The target is a UPF0395 family protein from Halobacteria.

Target sequence: MPSRDFSGREVVKALTKNRFLIVDRTGSHVKLRYEHPTNDEDIRVVSVPMHDRIDTGTLRSIAEQSGARDFDAFCAWIDRHR

Starting nanobody (VHH), numbered sequentially along the chain: EVQLVESGGGLVQPGGSLRLSCAASGFTFGEYPMGWFRQAPGQEREFVAWIYSDDGSTYYSDSAKGRFTISRDNAKNTVYLQMNSLKPEDTGVYFCAKYDIGSDDSDSDMSWGQGTQVTVSS

In silico complex, binder last:
């Protein structure tokens, strides 16, 4: 099973490798925005808490906001790109 | 070493224009999205604009849309911000930005320049 133990920094780092842009940096959260390169209706906005360890429920929410269809695949992607 | 050097700031009257430049070195410029953020005194840095490296598409904050244009020249390793119809609310230090994905030891998610001051006052 892929790791599910990530920091906010690790999640943000991985997301920025997949066309997510940091569009807001307030206190304890970073907001990222993705726009699909060929489908301008496919816009995703993700808020990531910059904790040293993101709880699993929050991580699932981040995965859903990012457009992931499979949580384990999302975690595997983050683990590869952290 | 990544270096981002902003220039082109200054004092202008409301309604005026400025063109900011950011000279970049120490990384493969054409592989990274480049952006601009700004910071007013006593405020947090706020997003202004991004430009993608792959297709050159752009994204702007609500305050920048219609007035500012981000562009890049990959041959010169330079990103620009053309600012038109400037308002006192645009006053601040403008920072060039790039993601900092190269260091596992870094707590920073972005690399920044030293900034260039823009002052819009009558």

All structures and binding outcomes here are computational estimates, and none has been measured.

## Trial 1: p.Tyr52Ser

In the binder's CDR2, Tyr52 lies against target Arg19 and Leu21 and hydrogen-bonds to the Arg19 backbone. With serine there, the nanobody is predicted to bind far more weakly than the start, which remains the working design. The variant has no reliable pose, but serine is probably too short to replace the ring's contacts.

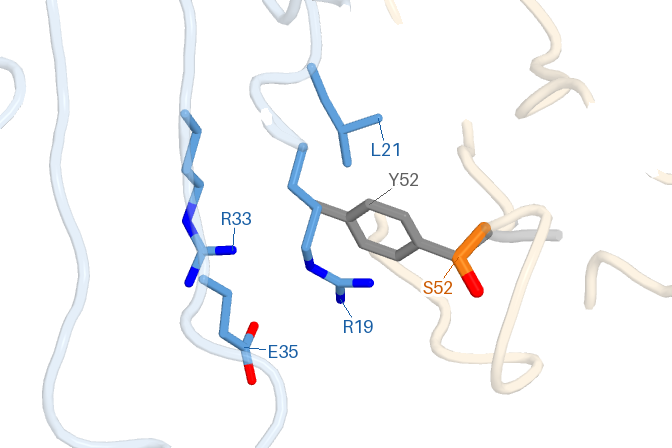
The change p.Tyr52Ser on the earlier pose, with the old side chain gray, the new one orange, and target Arg19, Leu21, Arg33 and Glu35 blue. These views use one predicted model apiece and draw its polar contacts as dashes; the text counts only contacts that most of the models share.

## Trial 2: p.Ser108Asp

Ser108, in the binder's CDR3, has no consistent contact with the target. The aspartate variant is predicted to bind more tightly and becomes the working design. Asp108 forms a salt bridge with target Arg25, and this added charge pairing is the likely benefit.

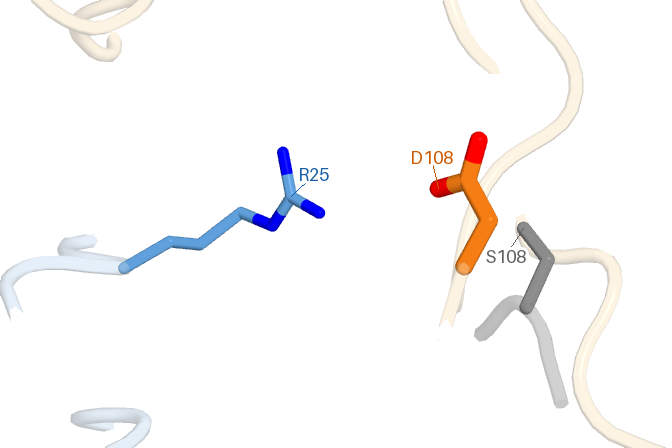
The change p.Ser108Asp beside target Arg25.

## Trial 3: p.Tyr99Ile

Binder Tyr99, in CDR3, touches target Thr16 and Ile22 and hydrogen-bonds to the backbone of target Phe20 and Ile22. Isoleucine gives a design predicted to bind far more tightly, and it is carried forward. Ile99 gives up the hydrogen bonds and rests against target Thr16 and Leu21. A compact, branched hydrophobic side chain may fit better where the target's helix meets its strand.

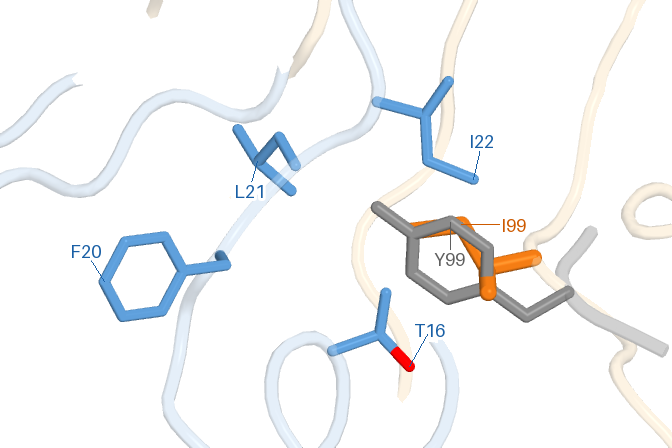
The change p.Tyr99Ile with target Thr16, Phe20, Leu21 and Ile22.

## Trial 4: p.Trp50Phe

The binder's Trp50, in CDR2, covers target Leu21 and hydrogen-bonds to the backbone of target Ile22. The phenylalanine variant is predicted to bind much more weakly, so tryptophan stays. The nanobody adopts a different pose, with Phe50 against target Ile22. Phenylalanine is smaller and lacks the indole NH, which suggests that tryptophan's shape and hydrogen bond help orient the binder.

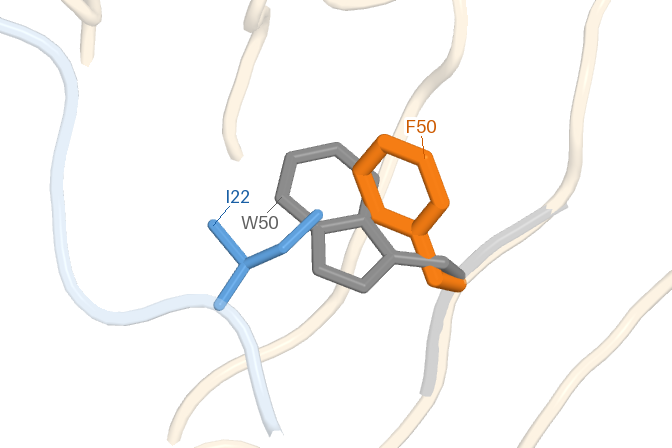
The change p.Trp50Phe near target Ile22, with the old binder laid onto the new pose.

## Trial 5: p.Asp108Tyr

In the current working design, binder Asp108 contacts the target by a hydrogen bond from its own backbone to target Arg9. With tyrosine, the design is predicted to bind far more weakly and is set aside. Tyr108 finds no steady partner, and binder Asp109 loses its packing against target Ile22. The bulky ring may disturb this part of CDR3.

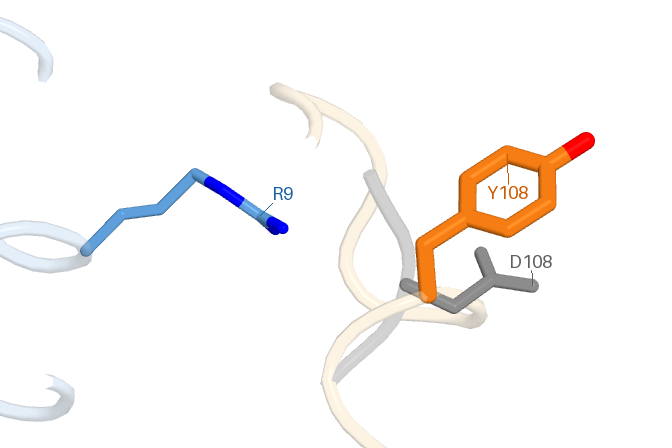
The change p.Asp108Tyr with target Arg9.

## Trial 6: p.Tyr52Lys

Binder Tyr52 now hydrogen-bonds to the target backbone at Arg19 and Glu35, while leaning on target Arg19 and Leu21. The lysine variant is predicted to bind much more weakly and is not kept. It cannot be placed with confidence. A flexible chain is probably a poor substitute for the ring, and its positive charge may be unwelcome beside target Arg19.

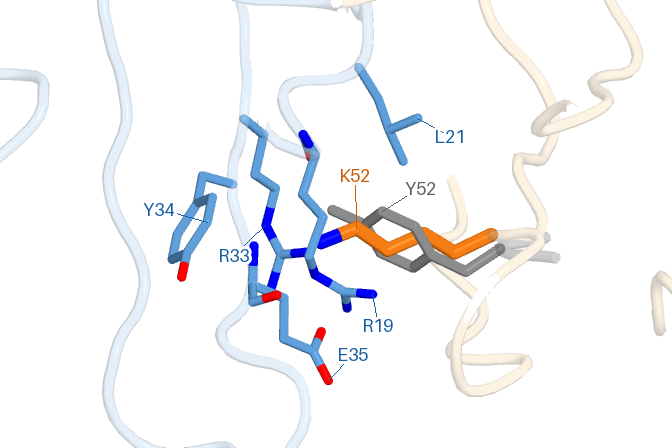
The change p.Tyr52Lys on the earlier pose, among target Arg19, Leu21, Arg33, Tyr34 and Glu35.

## Trial 7: p.Ile101Phe

Ile101, in the binder's CDR3, sits on the target helix at Arg9, Val12 and Lys13. With phenylalanine, the nanobody is predicted to bind more tightly, and this becomes the working design. Phe101 keeps those contacts, reaches target Thr16 and adds a hydrogen bond from its backbone to target Arg9. The broader side chain likely covers the helix more fully.

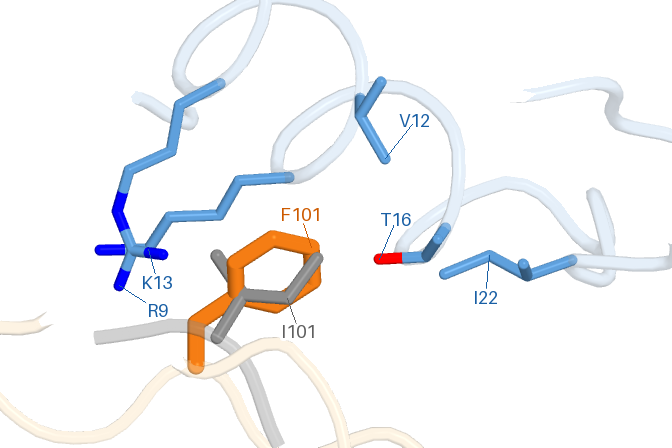
The change p.Ile101Phe with target Arg9, Val12, Lys13, Thr16 and Ile22.

## Trial 8: p.Asp108Gln

Binder Asp108 still hydrogen-bonds through its backbone to target Arg9. The glutamine variant is predicted to bind about as tightly, and aspartate is retained. Gln108 makes the same backbone bond, so a negative charge here appears dispensable in the present design.

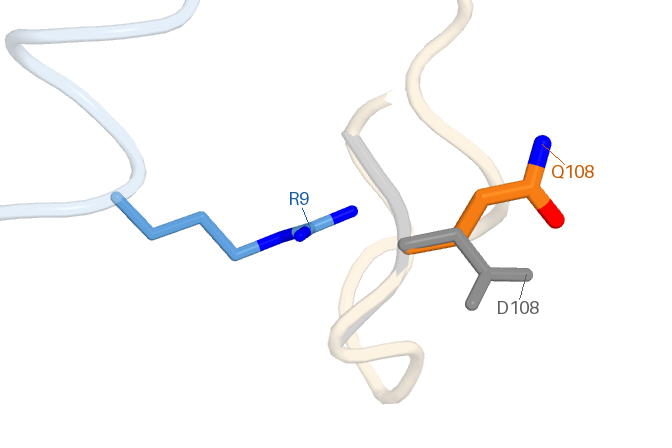
The change p.Asp108Gln beside target Arg9.

## Trial 9: p.Asp109Gly

In CDR3, binder Asp109 touches target Ile22 and forms a salt bridge with target Arg25. Predicted binding is essentially unchanged with glycine, and the working design stands. Gly109 only grazes Arg25, but the loop's contacts rearrange. Binder Ser106, Asp107 and Asp108 lose their backbone hydrogen bonds to target Arg9, which instead bonds to the backbone of binder Asp104 and forms a salt bridge with Asp107. The Asp108 backbone now bonds to target Arg25. These gains may offset the losses.

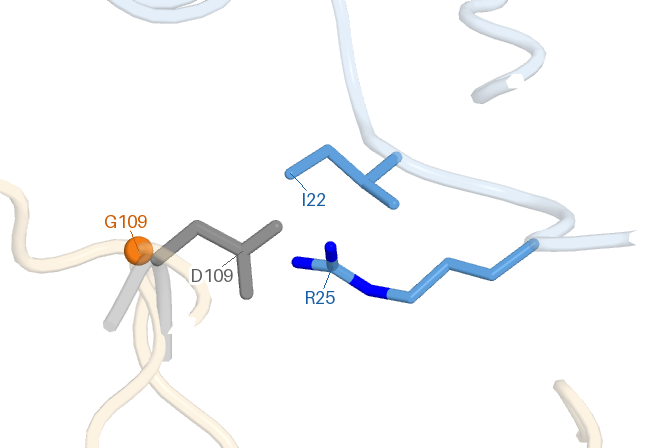
The change p.Asp109Gly with target Ile22 and Arg25.

## Trial 10: p.Asp54Glu

Asp54, in the binder's CDR2, forms a salt bridge with target Arg19. With glutamate, the design is predicted to bind about equally well, so the change is not adopted. Glu54 keeps the bridge, probably because the flexible arginine can meet an acid of either length.

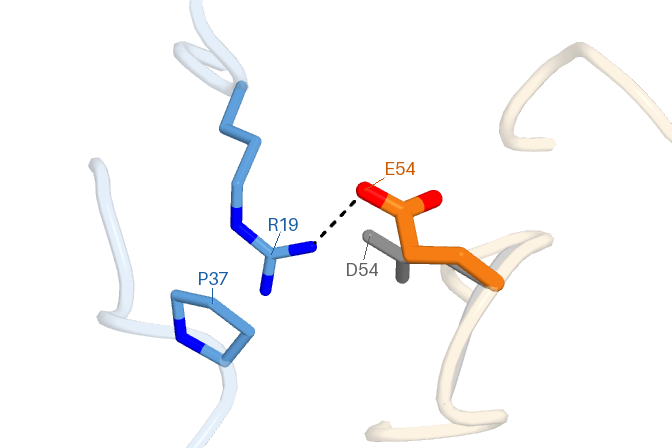
The change p.Asp54Glu near target Arg19 and Pro37.

## Trial 11: p.Tyr52Asp

Binder Tyr52 now rests against target Arg19, Leu21 and Glu35, still hydrogen-bonding to the backbone of Arg19 and Glu35. Aspartate yields a variant predicted to bind far more weakly, and it is dropped. No dependable pose emerges. Although an acid could in principle pair with target Arg19, it seems unable to replace the ring's reach and packing surface.

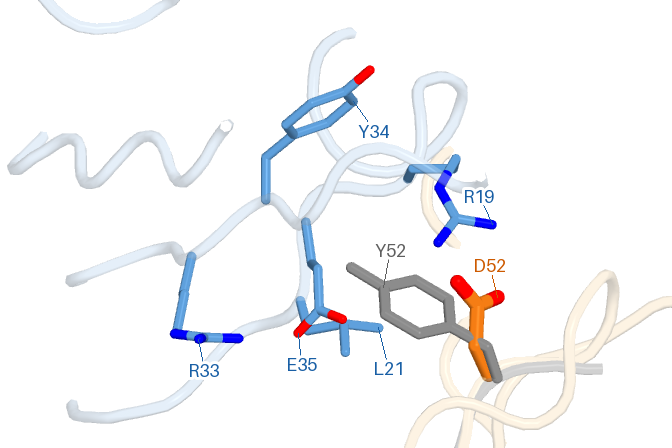
The change p.Tyr52Asp on the earlier pose, with target Arg19, Leu21, Arg33, Tyr34 and Glu35.

## Trial 12: p.Ile99Phe

Binder Ile99 nestles against target Thr16 and Leu21. The nanobody is predicted to bind much more weakly with phenylalanine, so isoleucine remains. The variant's placement is too uncertain to assign contacts. Since tyrosine also ranks below isoleucine, an aromatic ring may be too large or the wrong shape for this spot.

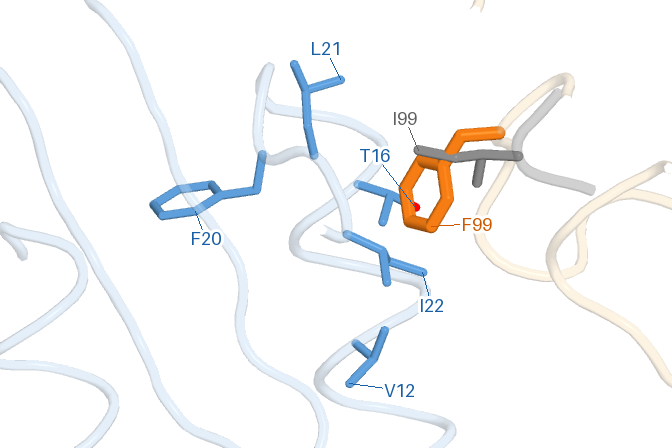
The change p.Ile99Phe on the earlier pose, with target Val12, Thr16, Phe20, Leu21 and Ile22.

## Trial 13: p.Asp109Arg

This change reverses the charge of binder Asp109, which pairs with target Arg25 and touches target Ile22. The variant is predicted to bind far more weakly and is discarded. It settles into no clear pose. Repulsion from target Arg25, and perhaps from nearby target Arg9, is a plausible cause.

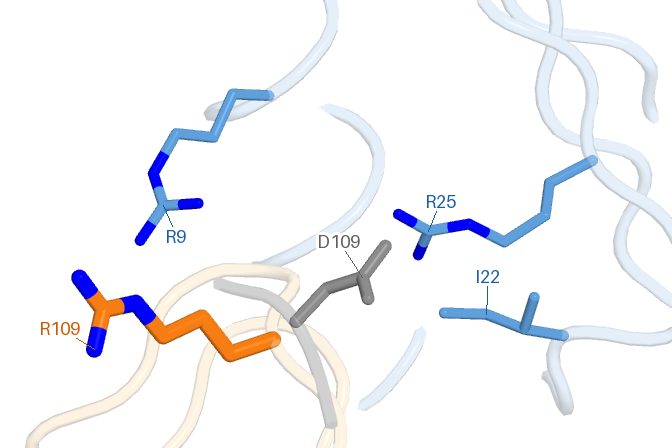
The change p.Asp109Arg on the earlier pose, near target Arg9, Ile22 and Arg25.

## Trial 14: p.Ser103Trp

The backbone of Ser103, in the binder's CDR3, hydrogen-bonds to target Arg9. With tryptophan, the design is predicted to bind much more weakly, and serine is kept. Trp103 makes only glancing contact with Arg9, and binder Ser106 and Asp108 also lose their backbone bonds to it. The large ring probably distorts the loop around this arginine.

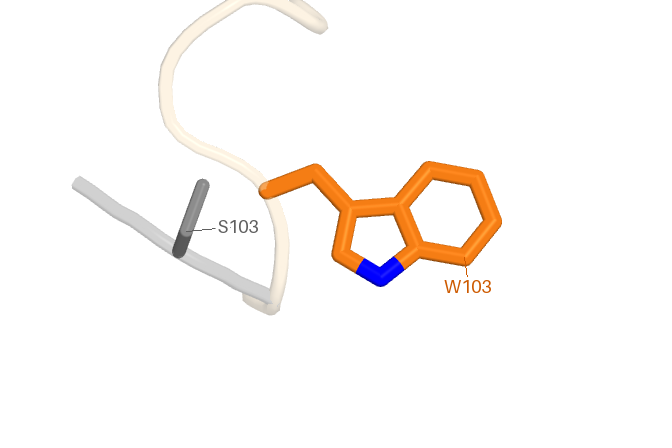
The change p.Ser103Trp, with no target residue close enough to be drawn.

## Trial 15: p.Met110Gly

Binder Met110, in CDR3, lies against target Ile22. The glycine variant is predicted to bind far more weakly and is not carried forward. No trustworthy pose is available for it. Removing the side chain likely costs hydrophobic packing and may also loosen the loop.

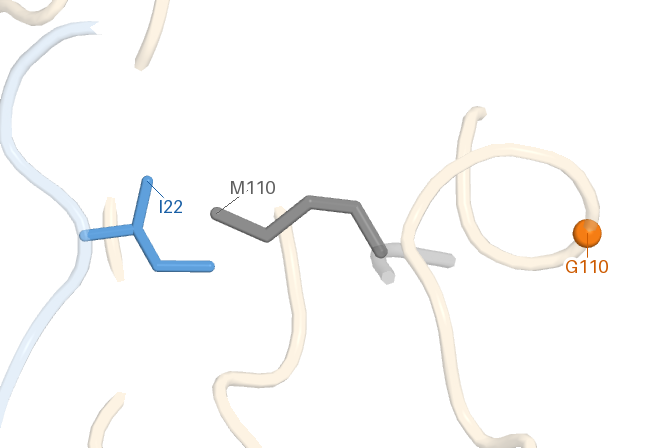
The change p.Met110Gly on the earlier pose, beside target Ile22.

## Trial 16: p.Tyr52Asn

Asparagine replaces binder Tyr52, which contacts target Arg19, Leu21 and Glu35 and hydrogen-bonds to the target backbone. This variant is predicted to bind much more weakly, leaving the working design as it is. Its position on the target is unresolved. A neutral amide can form hydrogen bonds, but that ability apparently does not suffice without the ring.

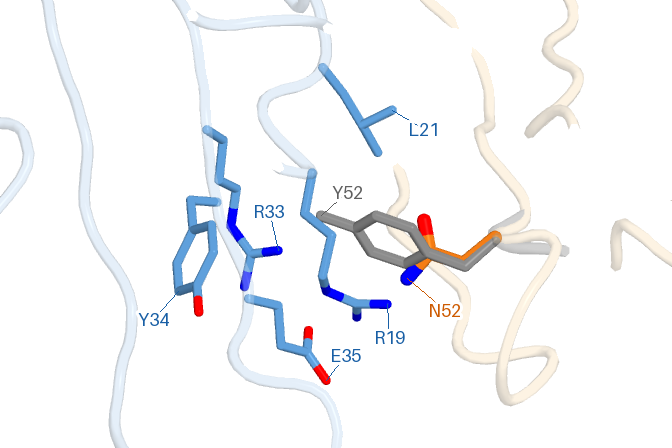
The change p.Tyr52Asn on the earlier pose, among target Arg19, Leu21, Arg33, Tyr34 and Glu35.

## Trial 17: p.Asp109Leu

Leucine takes the place of binder Asp109, the neighbor of target Ile22 and salt-bridge partner of target Arg25. The design is predicted to bind about as tightly as before, and aspartate stays. Leu109 lies against both target residues, while binder Asp107 loses its backbone bond to target Arg9. Nonpolar contact may compensate, though the glycine result also suggests that the salt bridge is not essential.

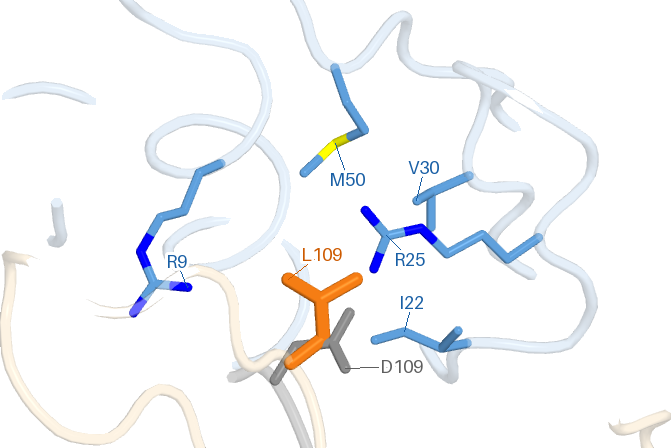
The change p.Asp109Leu with target Arg9, Ile22, Arg25, Val30 and Met50.

## The final design

The best design of the series carries p.Tyr99Ile, p.Ile101Phe and p.Ser108Asp. It is predicted to bind far more tightly than the start, and its interface is modelled with confidence.

Final sequence: EVQLVESGGGLVQPGGSLRLSCAASGFTFGEYPMGWFRQAPGQEREFVAWIYSDDGSTYYSDSAKGRFTISRDNAKNTVYLQMNSLKPEDTGVYFCAKIDFGSDDSDDDMSWGQGTQVTVSS

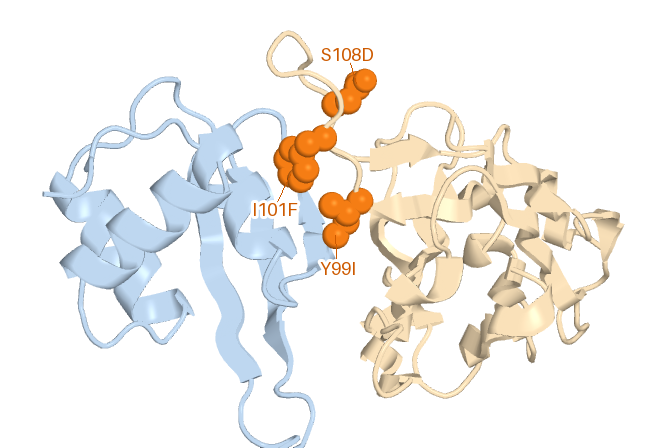
The whole final complex, with the target pale blue, the binder pale orange and the side chains that differ from the start as orange spheres.

## What this target wants from a binder

The predictions favor well-fitted hydrophobic side chains over the target's Leu21–Val23 strand and adjoining helix. In the binder's CDR3, that means compact isoleucine at 99, broader phenylalanine at 101, and Met110 against target Ile22. In CDR2, they favor Trp50 and Tyr52, aromatics that both pack and hydrogen-bond to the target backbone. Binder Pro33, Phe47 and Tyr59 also touch the strand, but no trial tests them.

Target arginines border this core. Arg19 pairs with binder Asp54 and Asp55, and glutamate serves about as well at 54. Target Arg9 is held by the CDR3 backbone at 101, 103 and 106–108, so loop shape appears to matter there. Target Arg25 pairs with binder Asp109, yet glycine and leucine are tolerated at that position, as is glutamine at 108.

In the binder, the predictions argue against small or charged replacements for Tyr52, phenylalanine at 50, aromatic rings at 99, bulky rings at 103 or 108, arginine at 109, and removing the side chain of Met110.